# Mutations in a minibinder against an Octadecabacter type IV pilus biogenesis protein

The target was a type IV pilus biogenesis protein from Octadecabacter.

Target sequence: MSTETTSPETALSATHVDAIDLSKPQLLGLFGGGDGPRALLRSPDGTIVTASVADVTPLGEVIAITDTYVLLRDEDATIRRLTLPA

Starting binder sequence: DIIDYYLRLIIKFPDPGPYKWFILGPFKITINLFKGPPKKVSKKQLESLQIFLESIAHILKNEPLSKKQRKILKKAYKKAKKIYKEAKKIYKKQ

Predicted starting complex, target first:
């Protein structure tokens, strides 16, 4: 099995379906395995962290991680959902 | 199986390492090997490529990876860096 990001049929087109809004928190990646899922998060100041469920991050406490989104709870108990851009 | 070749890095590992899958986005930049390099690149595409490289680098630096998983991510990083360098040259020319 190849585990690389490329294939011979991949189009060389610099397309960007969603604009990155660097002024807002972003979900950069999701990954996981036997020890549960983790999320790669980017703060507006450029700080990147990885986190598991229950970790406290600069973006809040991680409540849930799925294969499409992460839920964060801030200090005001507000729930924010971050998704990978489509 | 491996889902390939956009800069949204989707990796599924067939071996029993600590991680089974990675989805790294929001970096969906598609490279068409049959058409050659793109004629135009936007600033946002360059920024997306740079953040994608930083994402891979962060995982390589901070996450427990098997030897095989590390090798795969290093190869992805090198490939993405070549794509970034080519894209940056195109951006500067346009």
């Amino acid at each position: 099995m190849s585990t690389e990001t490329t294939s011979p049929e991949t189009a060389l087109s610099a397309t960007h379906v969603d604009a990155i809004d660097l002024s807002k928190p972003q979900l950069l990646g999701l990954f996981g395995g036997g020890d549960g899922p983790r999320a790669l998060l980017r703060s507006p100041d450029g700080t990147i962290v990885t986190a598991s469920v229950a970790d406290v991050t600069p973006l809040g406490e991680v409540i849930a991680i799925t294969d499409t989104y992460v839920l964060l709870r801030d200090e005001d108990a507000t729930i924010r959902r971050l998704t990978l851009p489509a | 199986d491996i889902i390939d070749y956009y800069l949204r890095l989707i990796i599924k590992f067939p071996d029993p390492g600590p991680y089974k899958w990675f989805i790294l986005g929001p970096f969906k930049i598609t490279i068409n090997l049959f058409k050659g390099p793109p004629k135009k690149v936007s600033k946002k595409q360059l920024e997306s490529l740079q953040i994608f490289l930083e994402s891979i680098a962060h995982i390589l630096k901070n996450e427990p990876l098997s030897k095989k998983q590390r090798k795969i991510l290093k190869k992805a990083y090198k490939k993405a860096k070549k794509i970034y360098k080519e894209a940056k040259k195109i951006y500067k020319k346009q």

All structures and binding changes were predicted by a model, and none was measured.

## D4→Y + L24→I

Predicted binding was essentially unchanged by D4→Y + L24→I. The binder shifted, with Y4 reaching target T15 and H16 where aspartate had made no lasting contact, while position 24 still only grazed the target. The added contacts brought no net benefit.

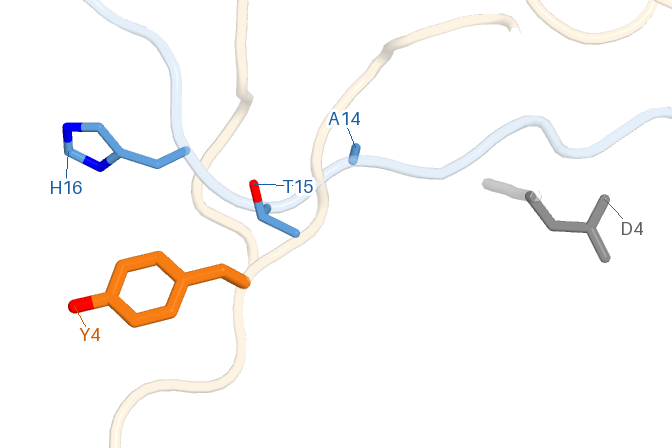
Binder D4→Y near target A14, T15 and H16, with the old side chain gray, the new one orange and target residues blue. These views use one predicted model apiece and draw its polar contacts as dashes; the text follows the consensus of the predictions, so the two can differ.

## I11→T + N32→T

Computed binding went down with I11→T + N32→T, and the model could not place the binder reliably. Binder I11 had only brushed target T3 and N32 had no stable partner, so the contacts did not explain the loss.

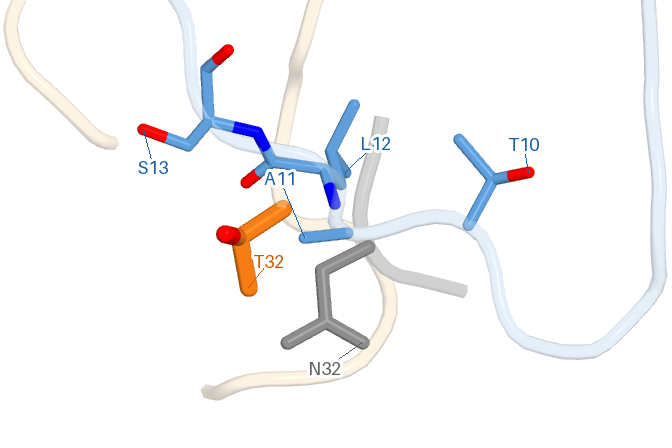
Binder N32→T, overlaid on the earlier pose, near target T10 to S13.

## K12→N + E63→V

K12→N + E63→V weakened predicted binding and left the pose uncertain. Binder E63 had formed a salt bridge with target R38 and a hydrogen bond with target T50. Valine can make neither, a likelier cause than the change at K12, which lay outside the interface.

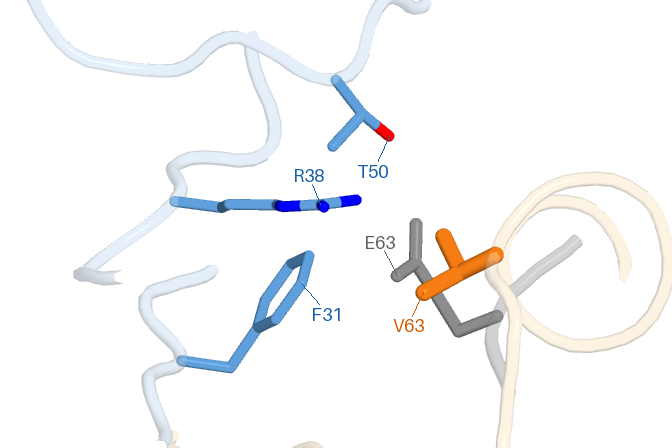
Binder E63→V beside target F31, R38 and T50.

## Q45→M + E63→R

Predicted binding was weaker with Q45→M + E63→R, and no dependable pose emerged. Arginine would put a positive charge near target R38, plausibly turning attraction into repulsion. Replacing binder Q45, which had rested against target H16, may also have contributed.

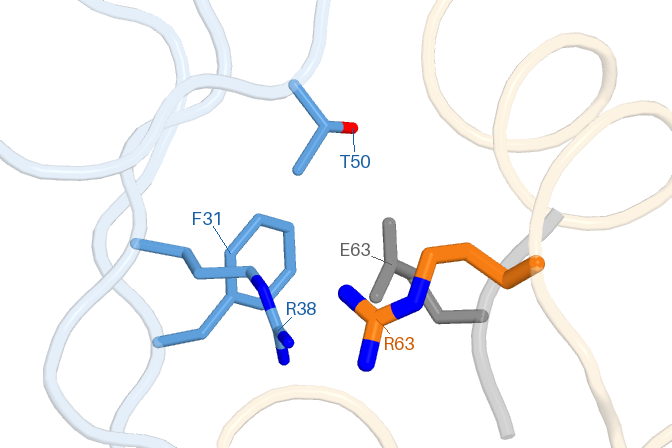
Binder E63→R beside target F31, R38 and T50.

## D1→E + K28→L

D1→E + K28→L left computed binding about level. In a shifted pose, binder position 28 traded glancing contacts with target T15 and V17 for packing against target D18. Position 1 remained unengaged.

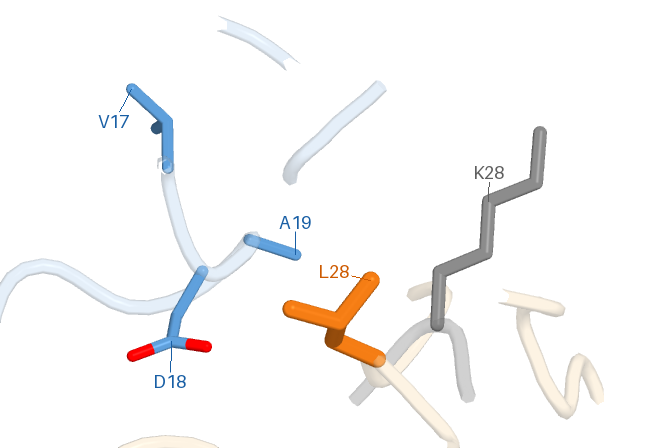
Binder K28→L near target V17, D18 and A19.

## P26→W + K40→W

With P26→W + K40→W, computed binding went down and the binder's placement became unreliable. The original loop residues had only skimmed target P85 and A14, respectively. Bulky rings may not have fitted, or losing proline may have loosened its loop.

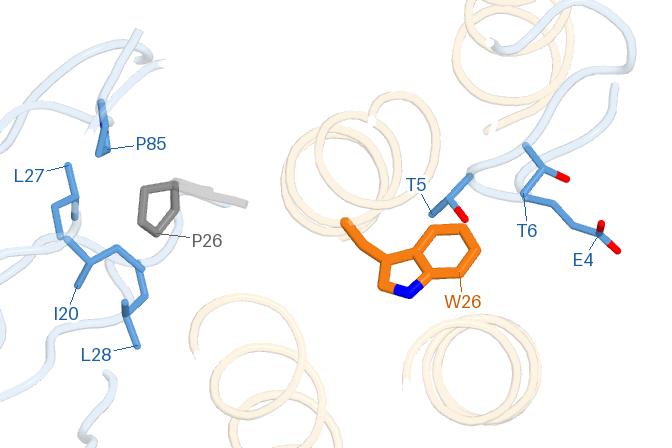
Binder P26→W, overlaid on the earlier pose, near target I20, L28 and P85.

## W21→F + I31→W + E63→D + K79→V

W21→F + I31→W + E63→D + K79→V gave weaker predicted binding and no trustworthy pose. Binder W21 had covered target L30 to G32, and E63 had paired with target R38. A smaller ring or shorter acid might reach these less well, but the four effects could not be separated.

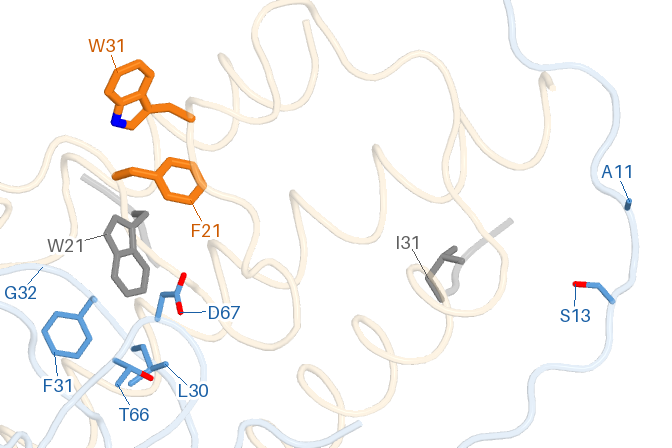
Binder W21→F and I31→W with target A11, S13, L30, F31 and G32.

## P18→Y + W21→Q + L24→W

Computed binding went down with P18→Y + W21→Q + L24→W, leaving the pose unresolved. Glutamine removed the aromatic surface lying along target L30 to G32. Large rings at the lightly engaged binder positions 18 and 24 could also have interfered.

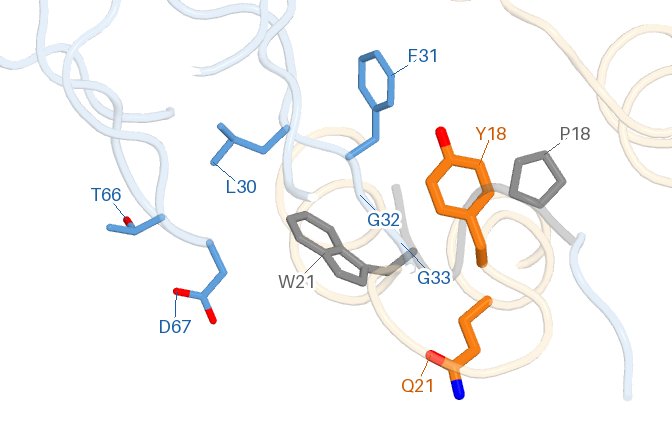
Binder W21→Q and P18→Y, overlaid on the earlier pose, near target L30 to G33.

## K44→Q + I51→L

Predicted binding was far stronger with K44→Q + I51→L, and this variant replaced the starting binder as the best design so far. Binder position 51 kept its contact with target L28 and exchanged target I20 for R42, while position 44 lost its faint contacts. The pose shifted, bringing binder L24 against target L28 and binder I59 against target F31. Leucine's different branching may have seated the helix better, although neither mutation was tested alone.

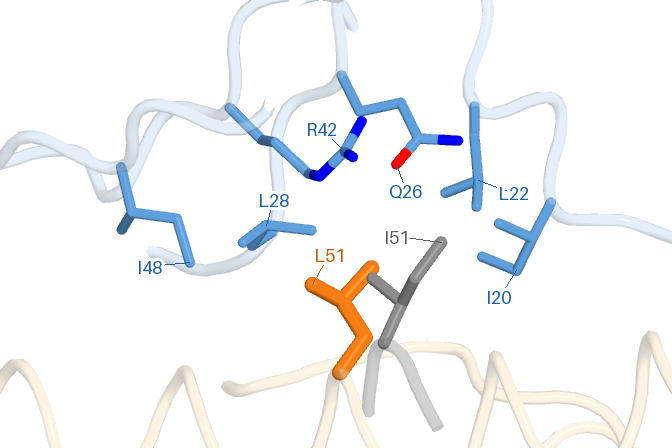
Binder I51→L among target I20, L22, L28 and R42.

## D4→N + I10→V + E47→N + E63→Q

Computed binding went down sharply with D4→N + I10→V + E47→N + E63→Q. Binder Q63 kept the hydrogen bond to target T50 but lacked the salt bridge to target R38, suggesting that the charge mattered. However, the pose also moved, and several other contacts disappeared, including that of binder position 4 with target H16.

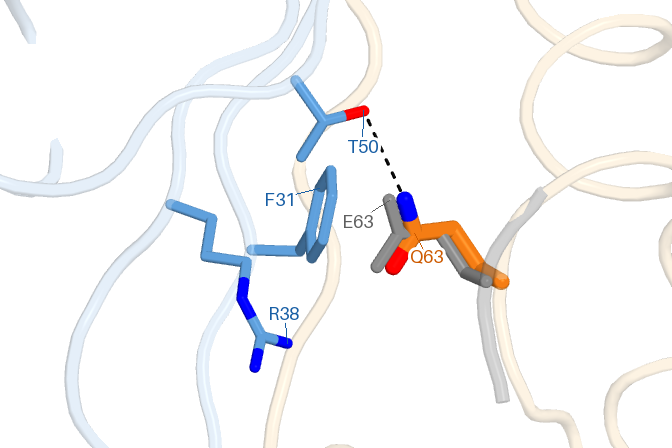
Binder E63→Q beside target F31, R38 and T50.

## Y6→V + L24→F + H58→Y

Y6→V + L24→F + H58→Y made predicted binding weaker. Binder V6 met target T15, and Y58 added packing and a hydrogen bond to the backbone of target I48. Binder position 24 moved from target L28 to L40, possibly at a cost, but the contacts offered no clear explanation.

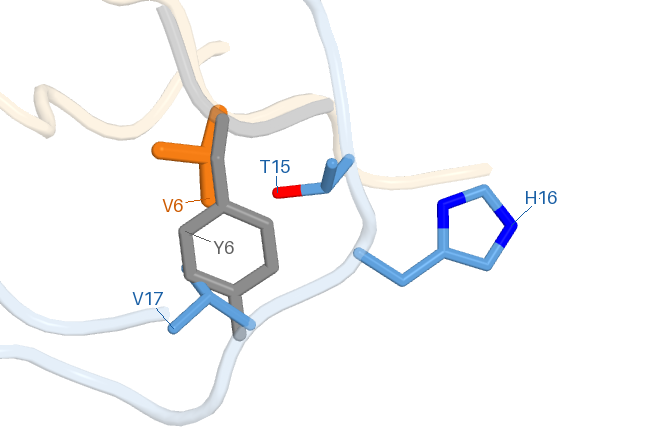
Binder Y6→V near target T15, H16 and V17.

## F22→M + I23→K + I29→S + A57→K

Computed binding went up with F22→M + I23→K + I29→S + A57→K, and all four were carried forward. In a shifted pose, binder K23 kept the backbone pairing with target L30 and added a salt bridge and a hydrogen bond to target D67. Binder M22 still lay against target F31, S29 brushed target A86, and K57 had no partner. The polar contacts with target D67 were a plausible, though not isolated, source of the gain.

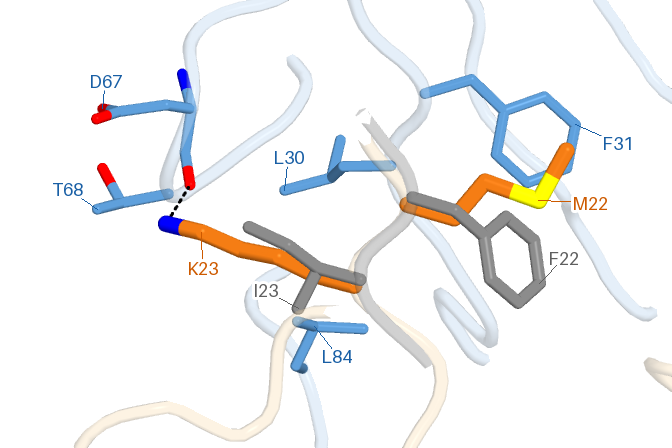
Binder I23→K and F22→M with target L30, F31, D67 and L84.

## K20→Q + W21→Y

With K20→Q + W21→Y, predicted binding roughly matched the best design so far, and the pair was not kept. Both positions retained backbone hydrogen bonds to target G32, which may explain the tolerance. The smaller ring no longer touched target L30 or D67, and binder K23 lost its salt bridge.

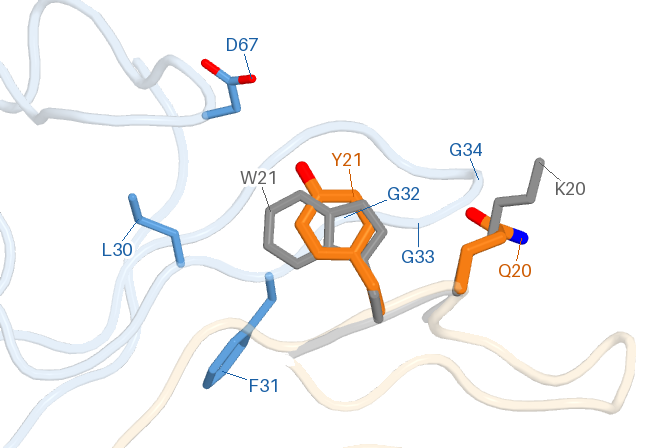
Binder W21→Y and K20→Q with target L30 to G34 and D67.

## W21→Y + S29→I + E47→K + E86→K

Predicted binding was much weaker with W21→Y + S29→I + E47→K + E86→K. The pose shifted: binder K47 lay against target L22, binder L51 lost that contact, and position 29 left target A86. Because Y21 had been tolerated alongside Q20, the other mutations, including two charge reversals, were likelier causes.

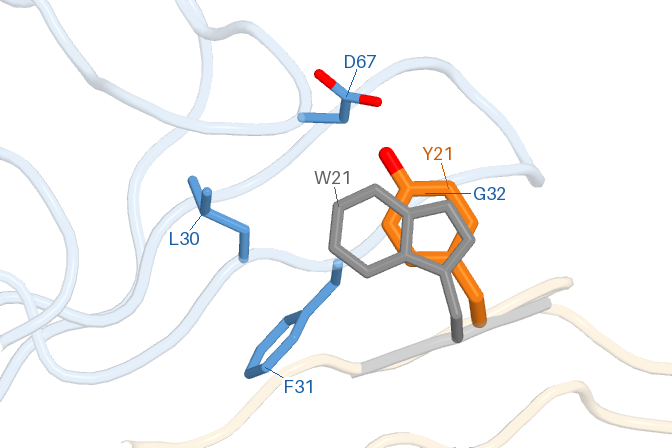
Binder W21→Y near target L30, F31, G32 and D67.

## M22→W + S48→W

M22→W + S48→W sent computed binding down steeply. Binder W48 gained packing against target I20 and P85 and a hydrogen bond to the backbone of target D18. Binder W22 stayed on target F31, but binder E63 lost its contact there. Either tryptophan may have been too bulky despite the added contacts.

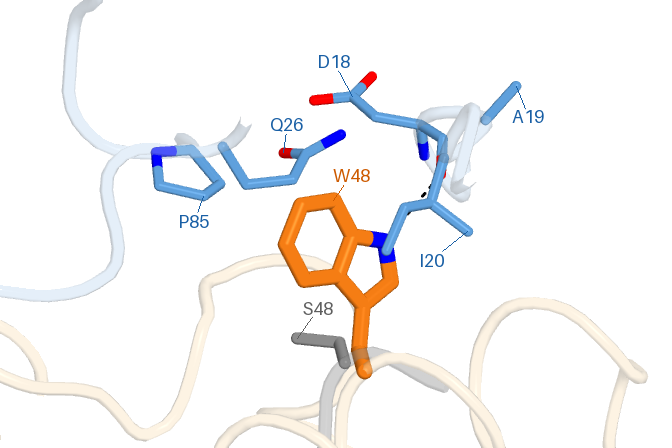
Binder S48→W among target D18, I20 and P85.

## K20→Q + W21→Y + S48→L

Predicted binding was stronger with K20→Q + W21→Y + S48→L, which became the best design so far. The first two mutations had been neutral together, pointing to S48→L as the source of the gain. Where serine had only grazed target I20, leucine nestled against target I20 and P85, probably a better match for this nonpolar patch.

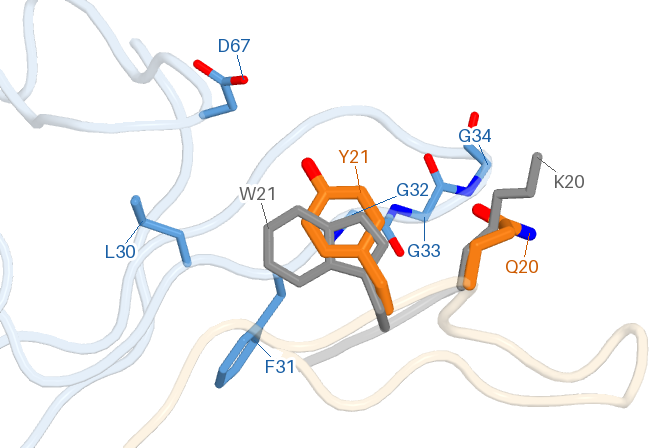
Binder W21→Y and K20→Q with target L30 to G34 and D67.

## K23→R + G25→A + F27→Y

Computed binding went down with K23→R + G25→A + F27→Y. Binder R23 preserved lysine's hydrogen bonds, A25 engaged target L28 and P85, and Y27 reached target I20. Meanwhile, binder L48 lost target P85 and binder L51 lost target L22, so the loop's gains may have come at the helix's expense.

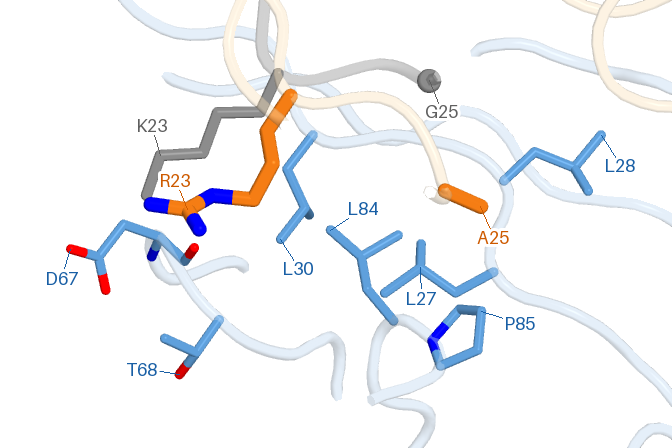
Binder K23→R and G25→A with target L28, L30, D67 and P85.

## The final design and what the predictions favor

The best design overall carried K20→Q + W21→Y + F22→M + I23→K + I29→S + K44→Q + S48→L + I51→L + A57→K, and its predicted binding was far stronger than the starting binder's.

Final sequence: DIIDYYLRLIIKFPDPGPYQYMKLGPFKSTINLFKGPPKKVSKQQLELLQLFLESIKHILKNEPLSKKQRKILKKAYKKAKKIYKEAKKIYKKQ

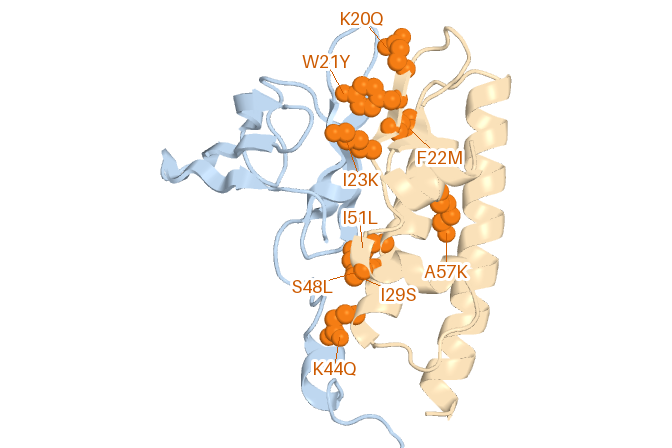
The final complex, with the target pale blue, the binder pale orange and side chains that differ from the start as orange spheres.

The predictions favor a binder strand at positions 20 to 23 whose backbone pairs with target L30 and G32. Binder Y19, tryptophan or tyrosine at 21, and a nonpolar residue such as methionine at 22 cover target F31, while lysine at 23 reaches target D67. On the helix, they favor leucine at 48 against target I20 and P85, and leucine at 51 against target L22, L28 and R42, with binder H58 and I59 over target L40. Glutamate at 63 suits target R38 and T50: every variant replacing it had weaker predicted binding, although each carried other mutations too.

The predictions argue against losing that glutamate, adding tryptophans around the interface, or gaining loop contacts at the cost of the two leucines' packing.